# Antibody Fv design against a Saccharopolyspora zinc finger protein

Target zinc finger protein: MHPFHWVPADGQRHASCDQRPKGGYRSGQRVTTLCGRGVPAEAGDVAWLWETCGDCNVHAHRMAAAPLPR

Starting Fv, numbered sequentially along each chain: VH: QVQLVQSGAEVKKPGSSVKVSCKASGGTFSKYAISWVRQAPGQGLEWMGGIDLKYGTINYAQKFQGRVTITADESTSTAYMELSSLRSEDTAVYYCARGGPGMPRLLAIWGQGTMVTVSS VL: DIQMTQSPSTLSASVGDRVTITCRASRDVAMHVAWYQQKPGKAPKLLIYLALLLQSGVPSRFSGSGSGTEFTLTISSLQPDDFATYYCQQLYGDPPYTFGGGTKVEIK

Predicted starting complex, target first:
């Protein structure tokens, strides 16, 4: 299980480690991304067709690969 | 290899202003954010504000709103922080720091610091 | 503003010790926390970002953990180069991006 989730925001699919809102994000809801930006989320299926944010993807892969402390 | 080189130490009187420069070398200036952090003698770090050159946004901590002005000159790869109406409690080392690739808020690379002393 | 409360403020340790420093946020900051090391007369140096990711060039004996409101920095086996002051910083939401008060790690 990864400590982040994907969220369409500001024209790209971003990753975030914020607490996921109940019922999903509303359009315009602010999210802090793994690439260190505050961006407005976009609800709806069409936004999932946007390009993946490359910076978020790099950080997401690093987080997914990081060893957990014991 | 990016370096941030700051202007030299300054001694100022109360009520005056100081303008500290932060020159970036060895890299592209316009893709990054520059933040300013100060540290009073023997004290911790205090975030003052920052300028995001890629998105053109400037933010200040509320404590400094109205007294601090952060600017940048892309042609010289230099950021500036000006603090006005100086008081003795503004005596501190002032650091600039640059974000990393894809992480504009992160303080990945730091300048050497500029000591500003405010005394009558 | 989000307050970051760091503990302990001072810690005495010997070379080889496992050292743990804690930082608490006044509200949920998810994993938007960085850790810095500062030696006297020098600028801070980034160690950890996103609570757990090691910055390039930082020794693997440094690790970070936590999310939400509680975060730790661990040095698995303290080395002579590690005697310094450590700061956490939250990078969540809107500014300011506040620091903890610092933890000075001293030789025992």
């Amino acid at each position: 299980m990864h400590p982040f989730h994907w969220v369409p925001a500001d024209g790209q699919r971003h990753a975030s480690c914020d607490q996921r809102p109940k019922g999903g994000y509303r359009s315009g809801q602010r999210v802090t991304t793994l690439c260190g930006r505050g961006v407005p989320a976009e609800a709806g299926d069409v936004a999932w067709l946007w390009e993946t944010c490359g910076d978020c993807n790099v950080h997401a892969h690093r987080m997914a690969a990081a060893p957990l402390p014991r | 290899q990016v370096q941030l080189v700051q202007s030299g130490a300054e001694v100022k009187k109360p009520g005056s202003s100081v303008k500290v420069s932060c020159k970036a070398s060895g890299g592209t200036f316009s893709k990054y954010a520059i933040s300013w952090v100060r540290q009073a003698p023997g004290q911790g770090l205090e975030w003052m504000g920052g300028i995001d050159l890629k998105y053109g946004t400037i933010n200040y901590a509320q404590k400094f709103q109205g007294r601090v002005t952060i600017t940048a000159d892309e042609s010289t790869s230099t950021a500036y922080m000006e603090l006005s109406s100086l008081r003795s409690e503004d005596t501190a080392v002032y650091y600039c720091a640059r974000g990393g690739p894809g992480m504009p808020r992160l303080l990945a690379i730091w300048g050497q610091g500029t000591m500003v002393t405010v005394s009558s | 503003d989000i307050q970051m409360t760091q503990s302990p403020s001072t810690l005495s340790a010997s070379v080889g010790d496992r050292v743990t420093i804690t930082c608490r946020a006044s509200r949920d900051v998810a994993m938007h926390v960085a850790w810095y090391q500062q030696k006297p007369g020098k600028a801070p140096k980034l160690l950890i970002y996103l609570a757990l990711l090691l910055q390039s060039g930082v020794p693997s004996r440094f690790s970070g953990s936590g999310s939400g409101t509680e975060f730790t920095l661990t040095i698995s086996s303290l080395q002579p180069d590690d005697f310094a002051t450590y700061y956490c910083q939250q990078l969540y939401g809107d500014p300011p991006y506040t620091f903890g008060g610092g933890t000075k790690v001293e030789i025992k």

All structures and binding outcomes here are computed predictions, and none was tested experimentally.

## VL H32E/L50Y

With VL H32E/L50Y, the design was predicted to bind far worse, and the starting design remained the parent sequence. In CDR-L1, H32 had contacted target C17 and T32 and hydrogen-bonded to D18, while L50 in CDR-L2 lay against target L34 and H59. The variant could not be placed reliably on the target. Glutamate may have repelled D18, or tyrosine may have crowded the leucine's site.

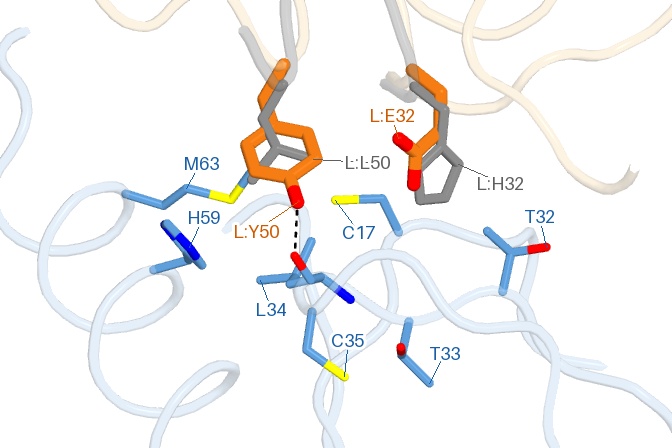
VL H32E/L50Y with target C17, T32, L34 and H59, showing old side chains in gray, new ones in orange and target residues in blue. In every panel, a dashed line is a polar contact in that particular model; only those that persist from model to model count as bonds in the text.

## VH P101E/G102T

VH P101E/G102T, in CDR-H3, outperformed the parent sequence in silico and replaced it. G102 had only grazed the target, whereas T102 sat against helix residues D55 and H59 and hydrogen-bonded to H59 through both backbone and side chain. Position 101 remained marginal, shifting from target H59 to D55. The contacts point to threonine, small and able to hydrogen-bond, though neither substitution was tested alone.

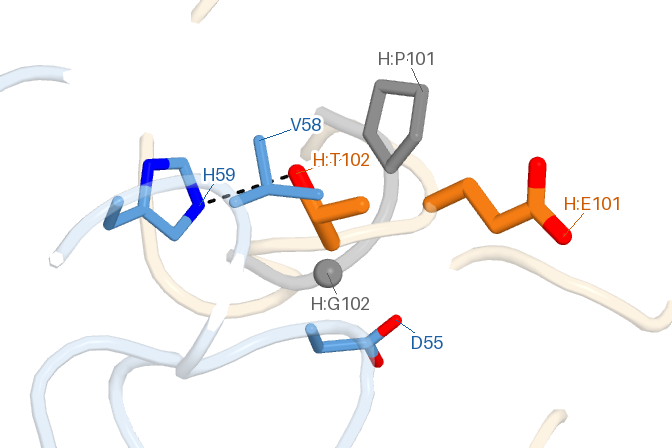
VH P101E/G102T with target D55, V58 and H59.

## VH M103N

VH M103N ranked far higher and was carried forward. Methionine had rested on target C35 and H59. Asparagine kept the C35 contact and hydrogen-bonded to the backbone of target L34, while VL L50 gained contact with target M63. A short amide probably suits this loop because it can pair with exposed backbone at close range.

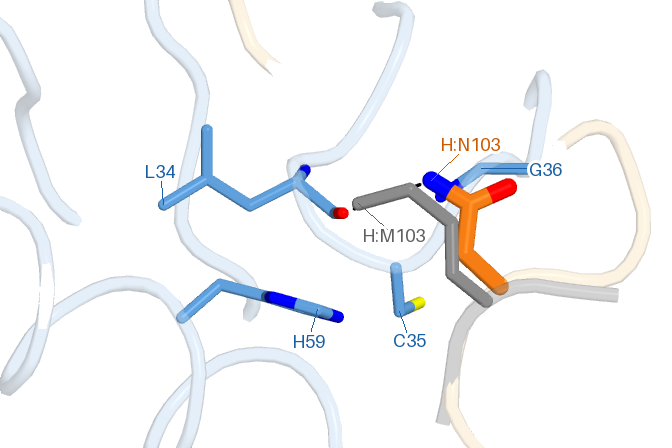
VH M103N with target L34, C35 and H59.

## VH Y32H/VL L52F

The predicted effect of VH Y32H/VL L52F was about neutral, and neither substitution was kept. VH position 32, in CDR-H1, had no stable target contact in either form. In CDR-L2, L52 had only skimmed target A66 and P69, while F52 spread across P3, M63, L68 and P69. That broader nonpolar contact brought no net gain in this pairing.

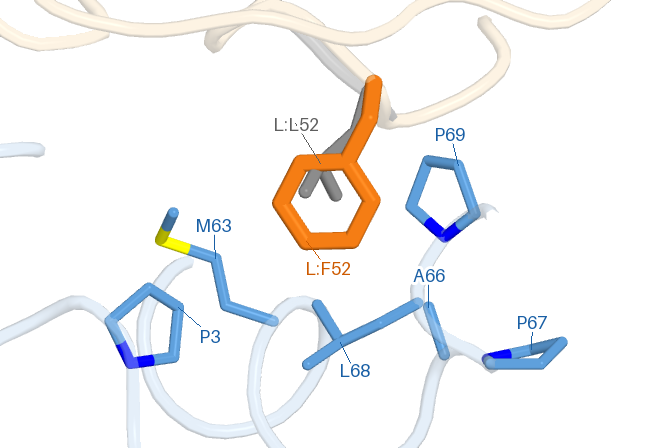
VL L52F with target P3, M63, L68 and P69.

## VH P104D/VL L54D

VH P104D/VL L54D came out level in the prediction, leaving the parent sequence unchanged. VH 104 traded proline's contact with target G36 for a backbone-to-backbone hydrogen bond with C35. VL 54 kept its backbone hydrogen bond to target R62, which needs no particular side chain. Elsewhere, VL Y49 gained a hydrogen bond to target H59 and VL L50 lost target M63, so gains and losses may have cancelled.

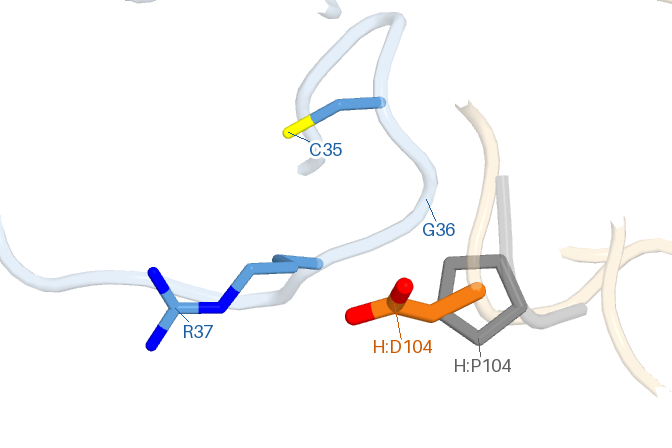
VH P104D with target C35, G36 and R37.

## VH G100M/VL L52F

VH G100M/VL L52F was predicted to bind better and became the parent sequence. VL F52 covered target P3, M63 and P69. VH M100 only brushed target H59, where glycine had made no lasting contact, but VH K54 gained a salt bridge to target D55 and VH T102 reached target V58. Since L52F had brought no gain alongside Y32H, methionine may have helped by settling CDR-H3, possibly in concert with the phenylalanine.

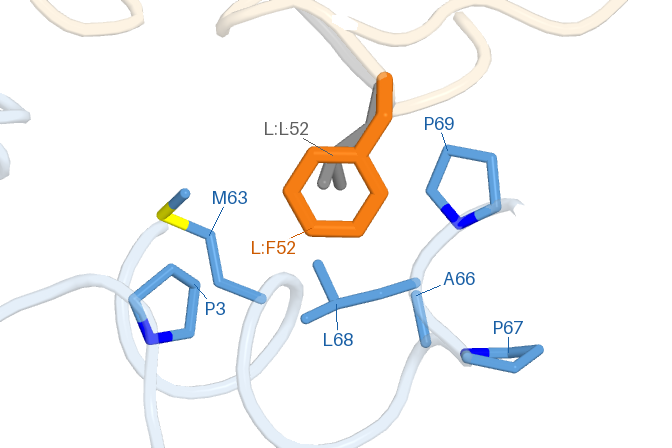
VL L52F with target P3, M63 and P69.

## VL F52V/L53W

VL F52V/L53W came out far behind in the prediction and was discarded. Valine retained target P69 but lost P3 and M63. Tryptophan kept the leucine's contacts with target R62 and M63 and added A66, while VH P104 lost target G36. Poorer coverage at 52, excess bulk at 53, or both could account for the drop.

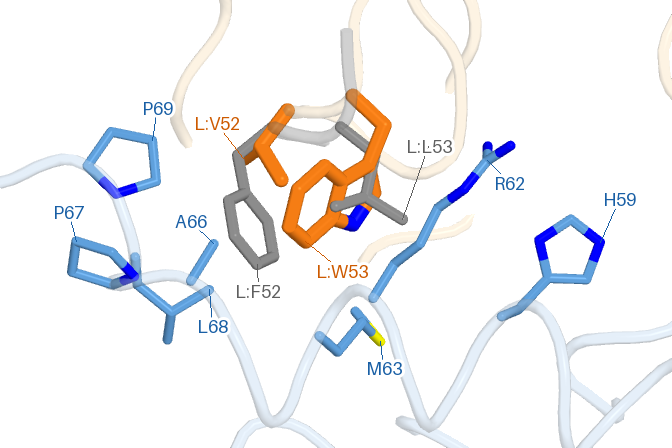
VL F52V/L53W with target R62, M63, A66 and P69.

## VH T102G/N103M

Restoring two starting residues with VH T102G/N103M ranked far lower, so the parent sequence stood. Glycine made a backbone hydrogen bond to target D55 but lost threonine's fit along the helix and its bond to H59. Methionine returned to target C35 and H59 without the L34 bond, and VH P104 and R105 both left target G36. New contacts from VL H32 to target L34 and VL Y92 to target D18 did not compensate.

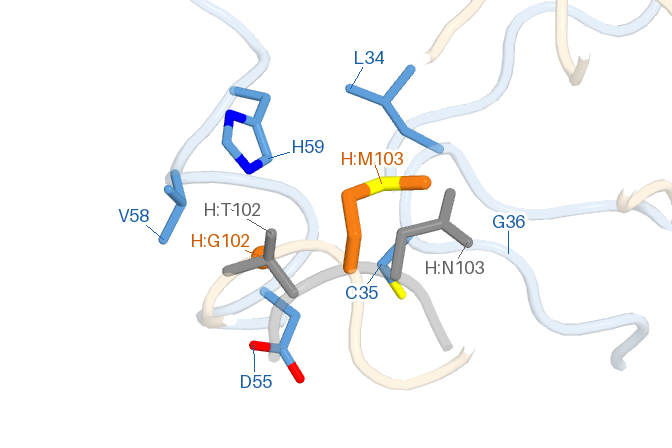
VH T102G/N103M with target L34, C35, D55 and H59.

## VH N103S/VL F52L

The predicted effect of VH N103S/VL F52L was strongly negative, and the pair was dropped. Serine, probably too short to replace the amide, lost the bond to target L34 and only grazed C35 and H59. Leucine gave up target P3, M63 and P69 for a faint contact with A66. VH R105 also stopped lying against target G36 and R37.

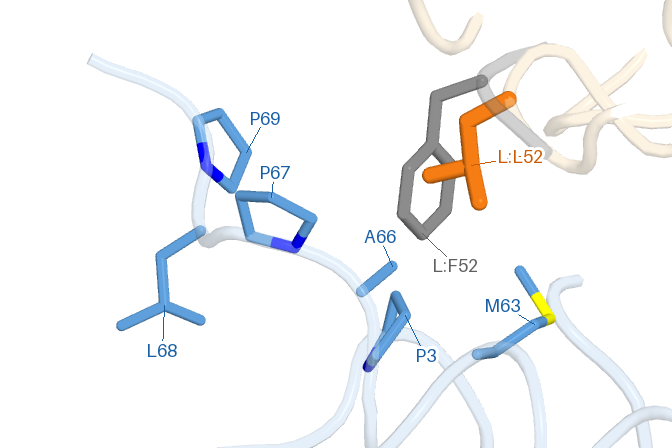
VL F52L with target P3, M63, A66 and P69.

## VH N103L/VL F52L

VH N103L/VL F52L underperformed in silico and was not kept. VH L103 contacted target C35 and H59, but its side chain could not hydrogen-bond to L34, and VL L52 scarcely reached the target. VH P104 and R105 lost target G36, although VL Y92 bonded to target D18 and VL D94 to target R30. The drop was smaller than with serine, perhaps because leucine filled the site better.

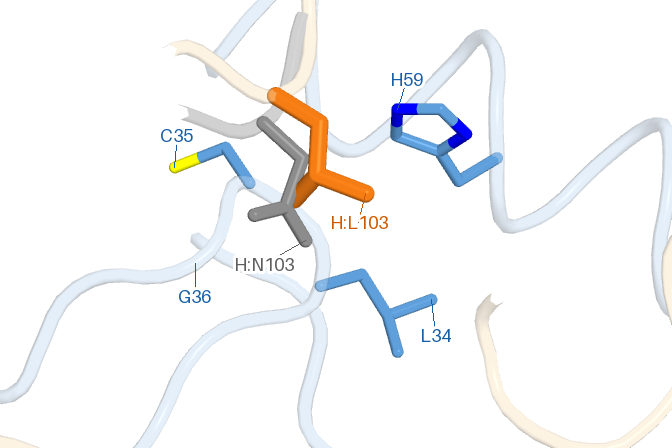
VH N103L with target L34, C35 and H59.

## VH T102Y/N103R

VH T102Y/N103R was predicted to bind far worse and was set aside. Tyrosine still lay along target D55, V58 and H59, but bonded to H59 only through its backbone. Arginine kept the bond to target L34 and lost the C35 contact. VH R105 left target G36 and sat near the like-charged target R37. The larger side chains may have displaced CDR-H3, and the L34 bond alone was evidently not enough.

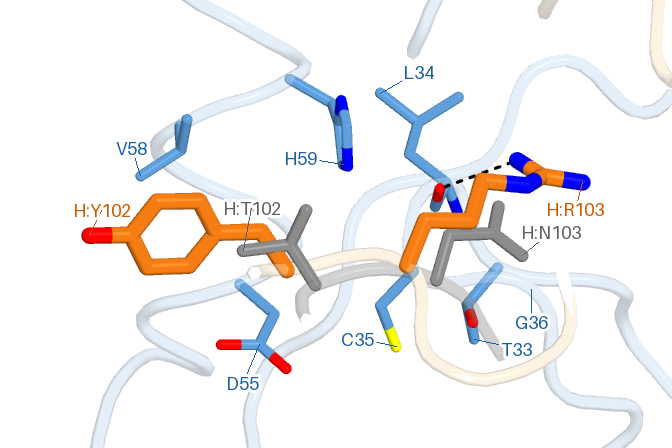
VH T102Y/N103R with target L34, C35, D55 and H59.

## VH N103F

VH N103F ranked lower, so asparagine stayed. The ring contacted target C35, G36 and H59, but the L34 hydrogen bond disappeared, as did the hold of VH P104 and R105 on target G36. This single substitution suggests that nonpolar bulk cannot replace the amide and may push its neighbours off the target.

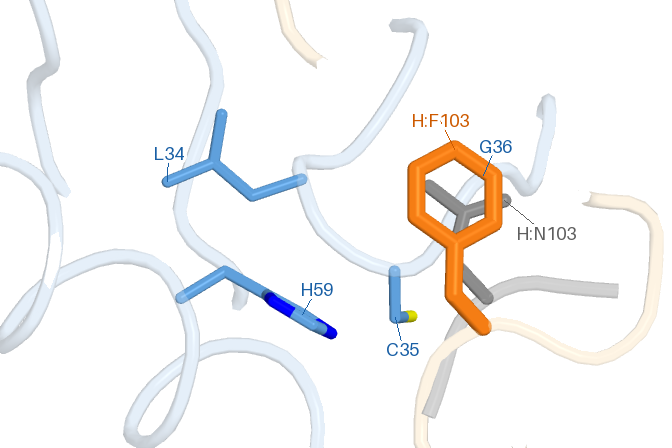
VH N103F with target L34, C35, G36 and H59.

## VH N103S/VL L53R

VH N103S/VL L53R underperformed by a wide margin in silico and was rejected. Serine hydrogen-bonded to target H59 instead of L34. Arginine bonded to the backbone of target R62 but lost the leucine's M63 contact and put positive charge beside another arginine. VL M31 also lost target M63, and VL H32 lost target C17. New bonds from VH Y55 to target D55 and VL Y92 to target D18 did not offset these losses.

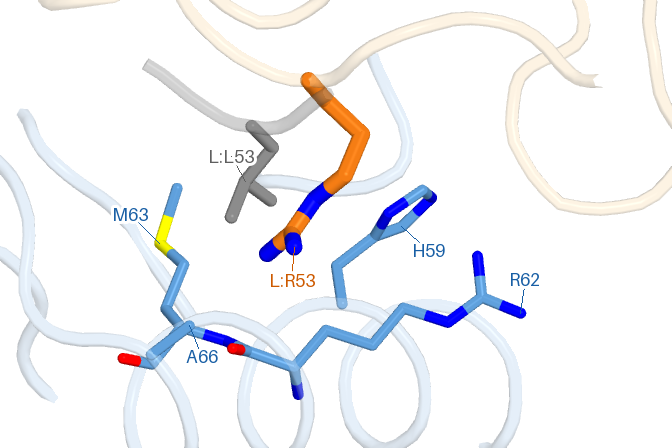
VL L53R with target R62 and M63.

## VH Y55D/R105Q

VH Y55D/R105Q fell far behind in the prediction, and the parent sequence was retained. Y55, in CDR-H2, had lain against target R37; aspartate made no stable contact despite its complementary charge. R105 had covered target G36 and R37 and bonded to the G36 backbone, which glutamine hardly reached. The VH K54 salt bridge and the VL H32 bond to target D18 also vanished. This strand seems to favor large side chains that can lie along it.

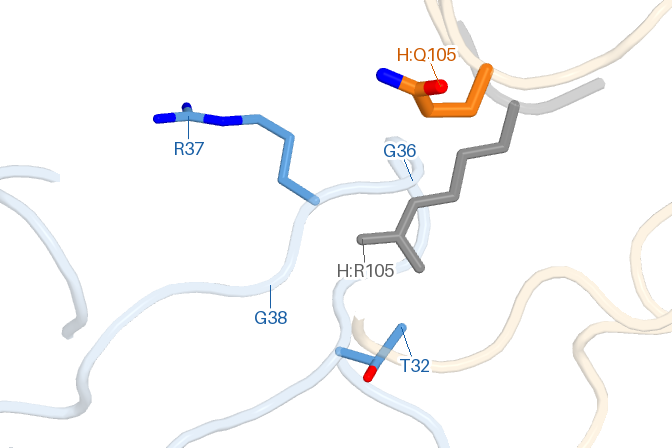
VH R105Q with target G36 and R37.

## VL D28L

VL D28L ranked about the same and was not adopted. The CDR-L1 aspartate had only brushed target Q19, and leucine made no persistent contact, consistent with a position at the edge of the interface.

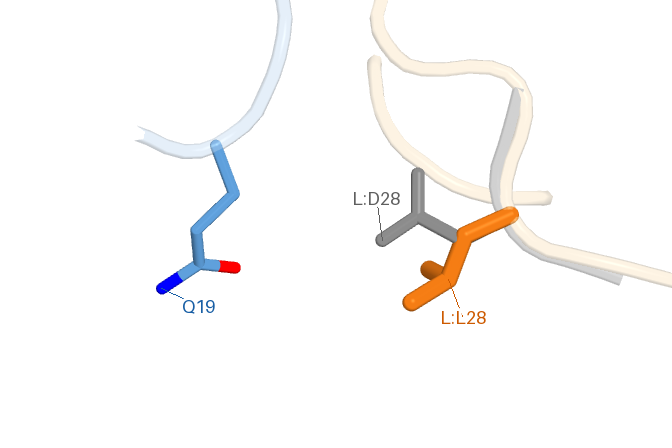
VL D28L with target Q19.

## VL Y49I

The predicted effect of VL Y49I was roughly neutral, and tyrosine stayed. This framework residue had contacted target H59 and hydrogen-bonded to R62, while isoleucine only skimmed both. VL F52 lost target P3 and VH P104 lost target G36, but VL L54 gained a backbone bond to target R62, which may have compensated.

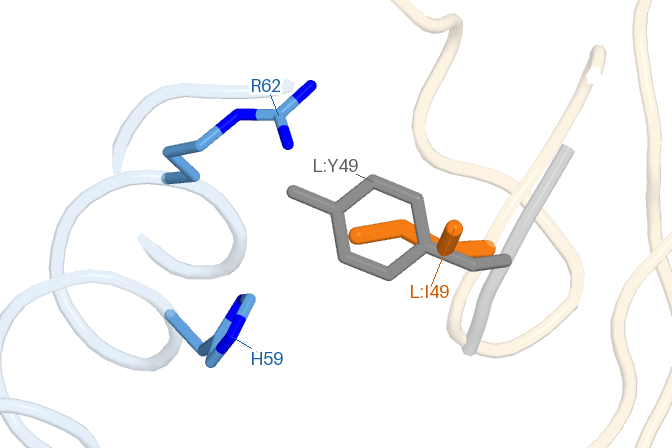
VL Y49I with target H59 and R62.

## VH K54N

VH K54N performed on a par with the parent sequence in silico and was not carried forward. Asparagine lost the CDR-H2 salt bridge to target D55 and found no other partner, and VH P104 again lost target G36. Neither contact appears essential.

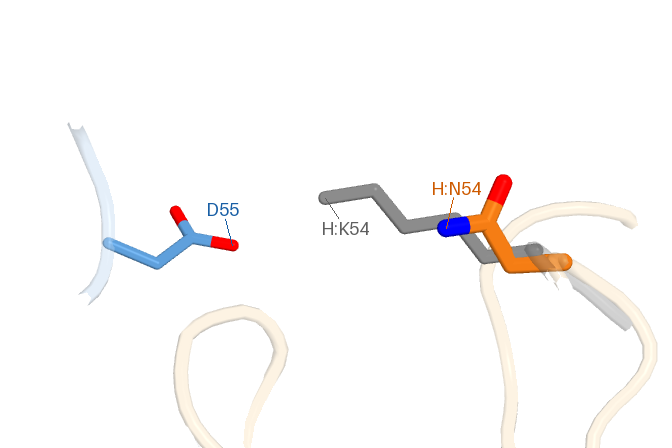
VH K54N with target D55.

## Final design and target preferences

The best design combined VH G100M/P101E/G102T/M103N with VL L52F. It ranked far higher than the starting Fv and had a confidently predicted interface.

Final Fv: VH: QVQLVQSGAEVKKPGSSVKVSCKASGGTFSKYAISWVRQAPGQGLEWMGGIDLKYGTINYAQKFQGRVTITADESTSTAYMELSSLRSEDTAVYYCARGMETNPRLLAIWGQGTMVTVSS VL: DIQMTQSPSTLSASVGDRVTITCRASRDVAMHVAWYQQKPGKAPKLLIYLAFLLQSGVPSRFSGSGSGTEFTLTISSLQPDDFATYYCQQLYGDPPYTFGGGTKVEIK

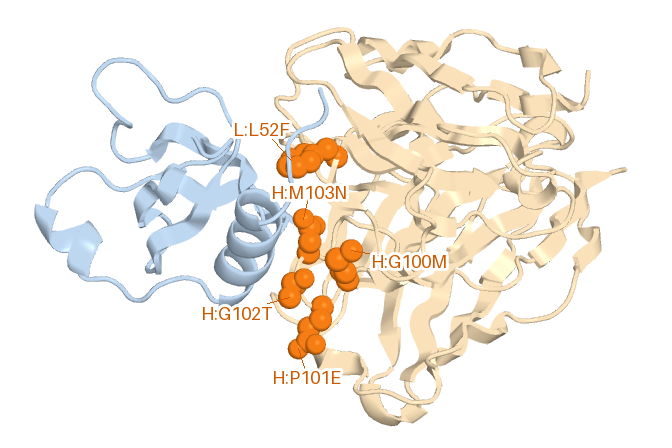
The final complex, with the target in pale blue, the binder in pale orange and side chains that differ from the start as orange spheres.

The predictions most clearly favor asparagine at VH 103, a compact amide that bonds to the target L34 backbone and rests on C35. Beside it, they favor a small hydroxyl-bearing residue, VH T102, against target D55, V58 and H59. Designs with a longer, shorter or nonpolar residue at VH 103 all ranked lower.

Paired substitutions give less certain support for the rest. The predictions favor keeping VH Y55 and R105 along target G36 and R37, and VL H32 next to target D18. Around target L34, P3, M63 and P69, they favor nonpolar side chains: leucine at VL 50 and 53 and phenylalanine at VL 52. Changes to avoid on this evidence include an acid at VL 32, extra bulk at VH 102 or VL 50, tryptophan or arginine at VL 53, and a smaller residue at VL 52. VH 54, VL 28 and VL 49 each tolerated the one substitution tried.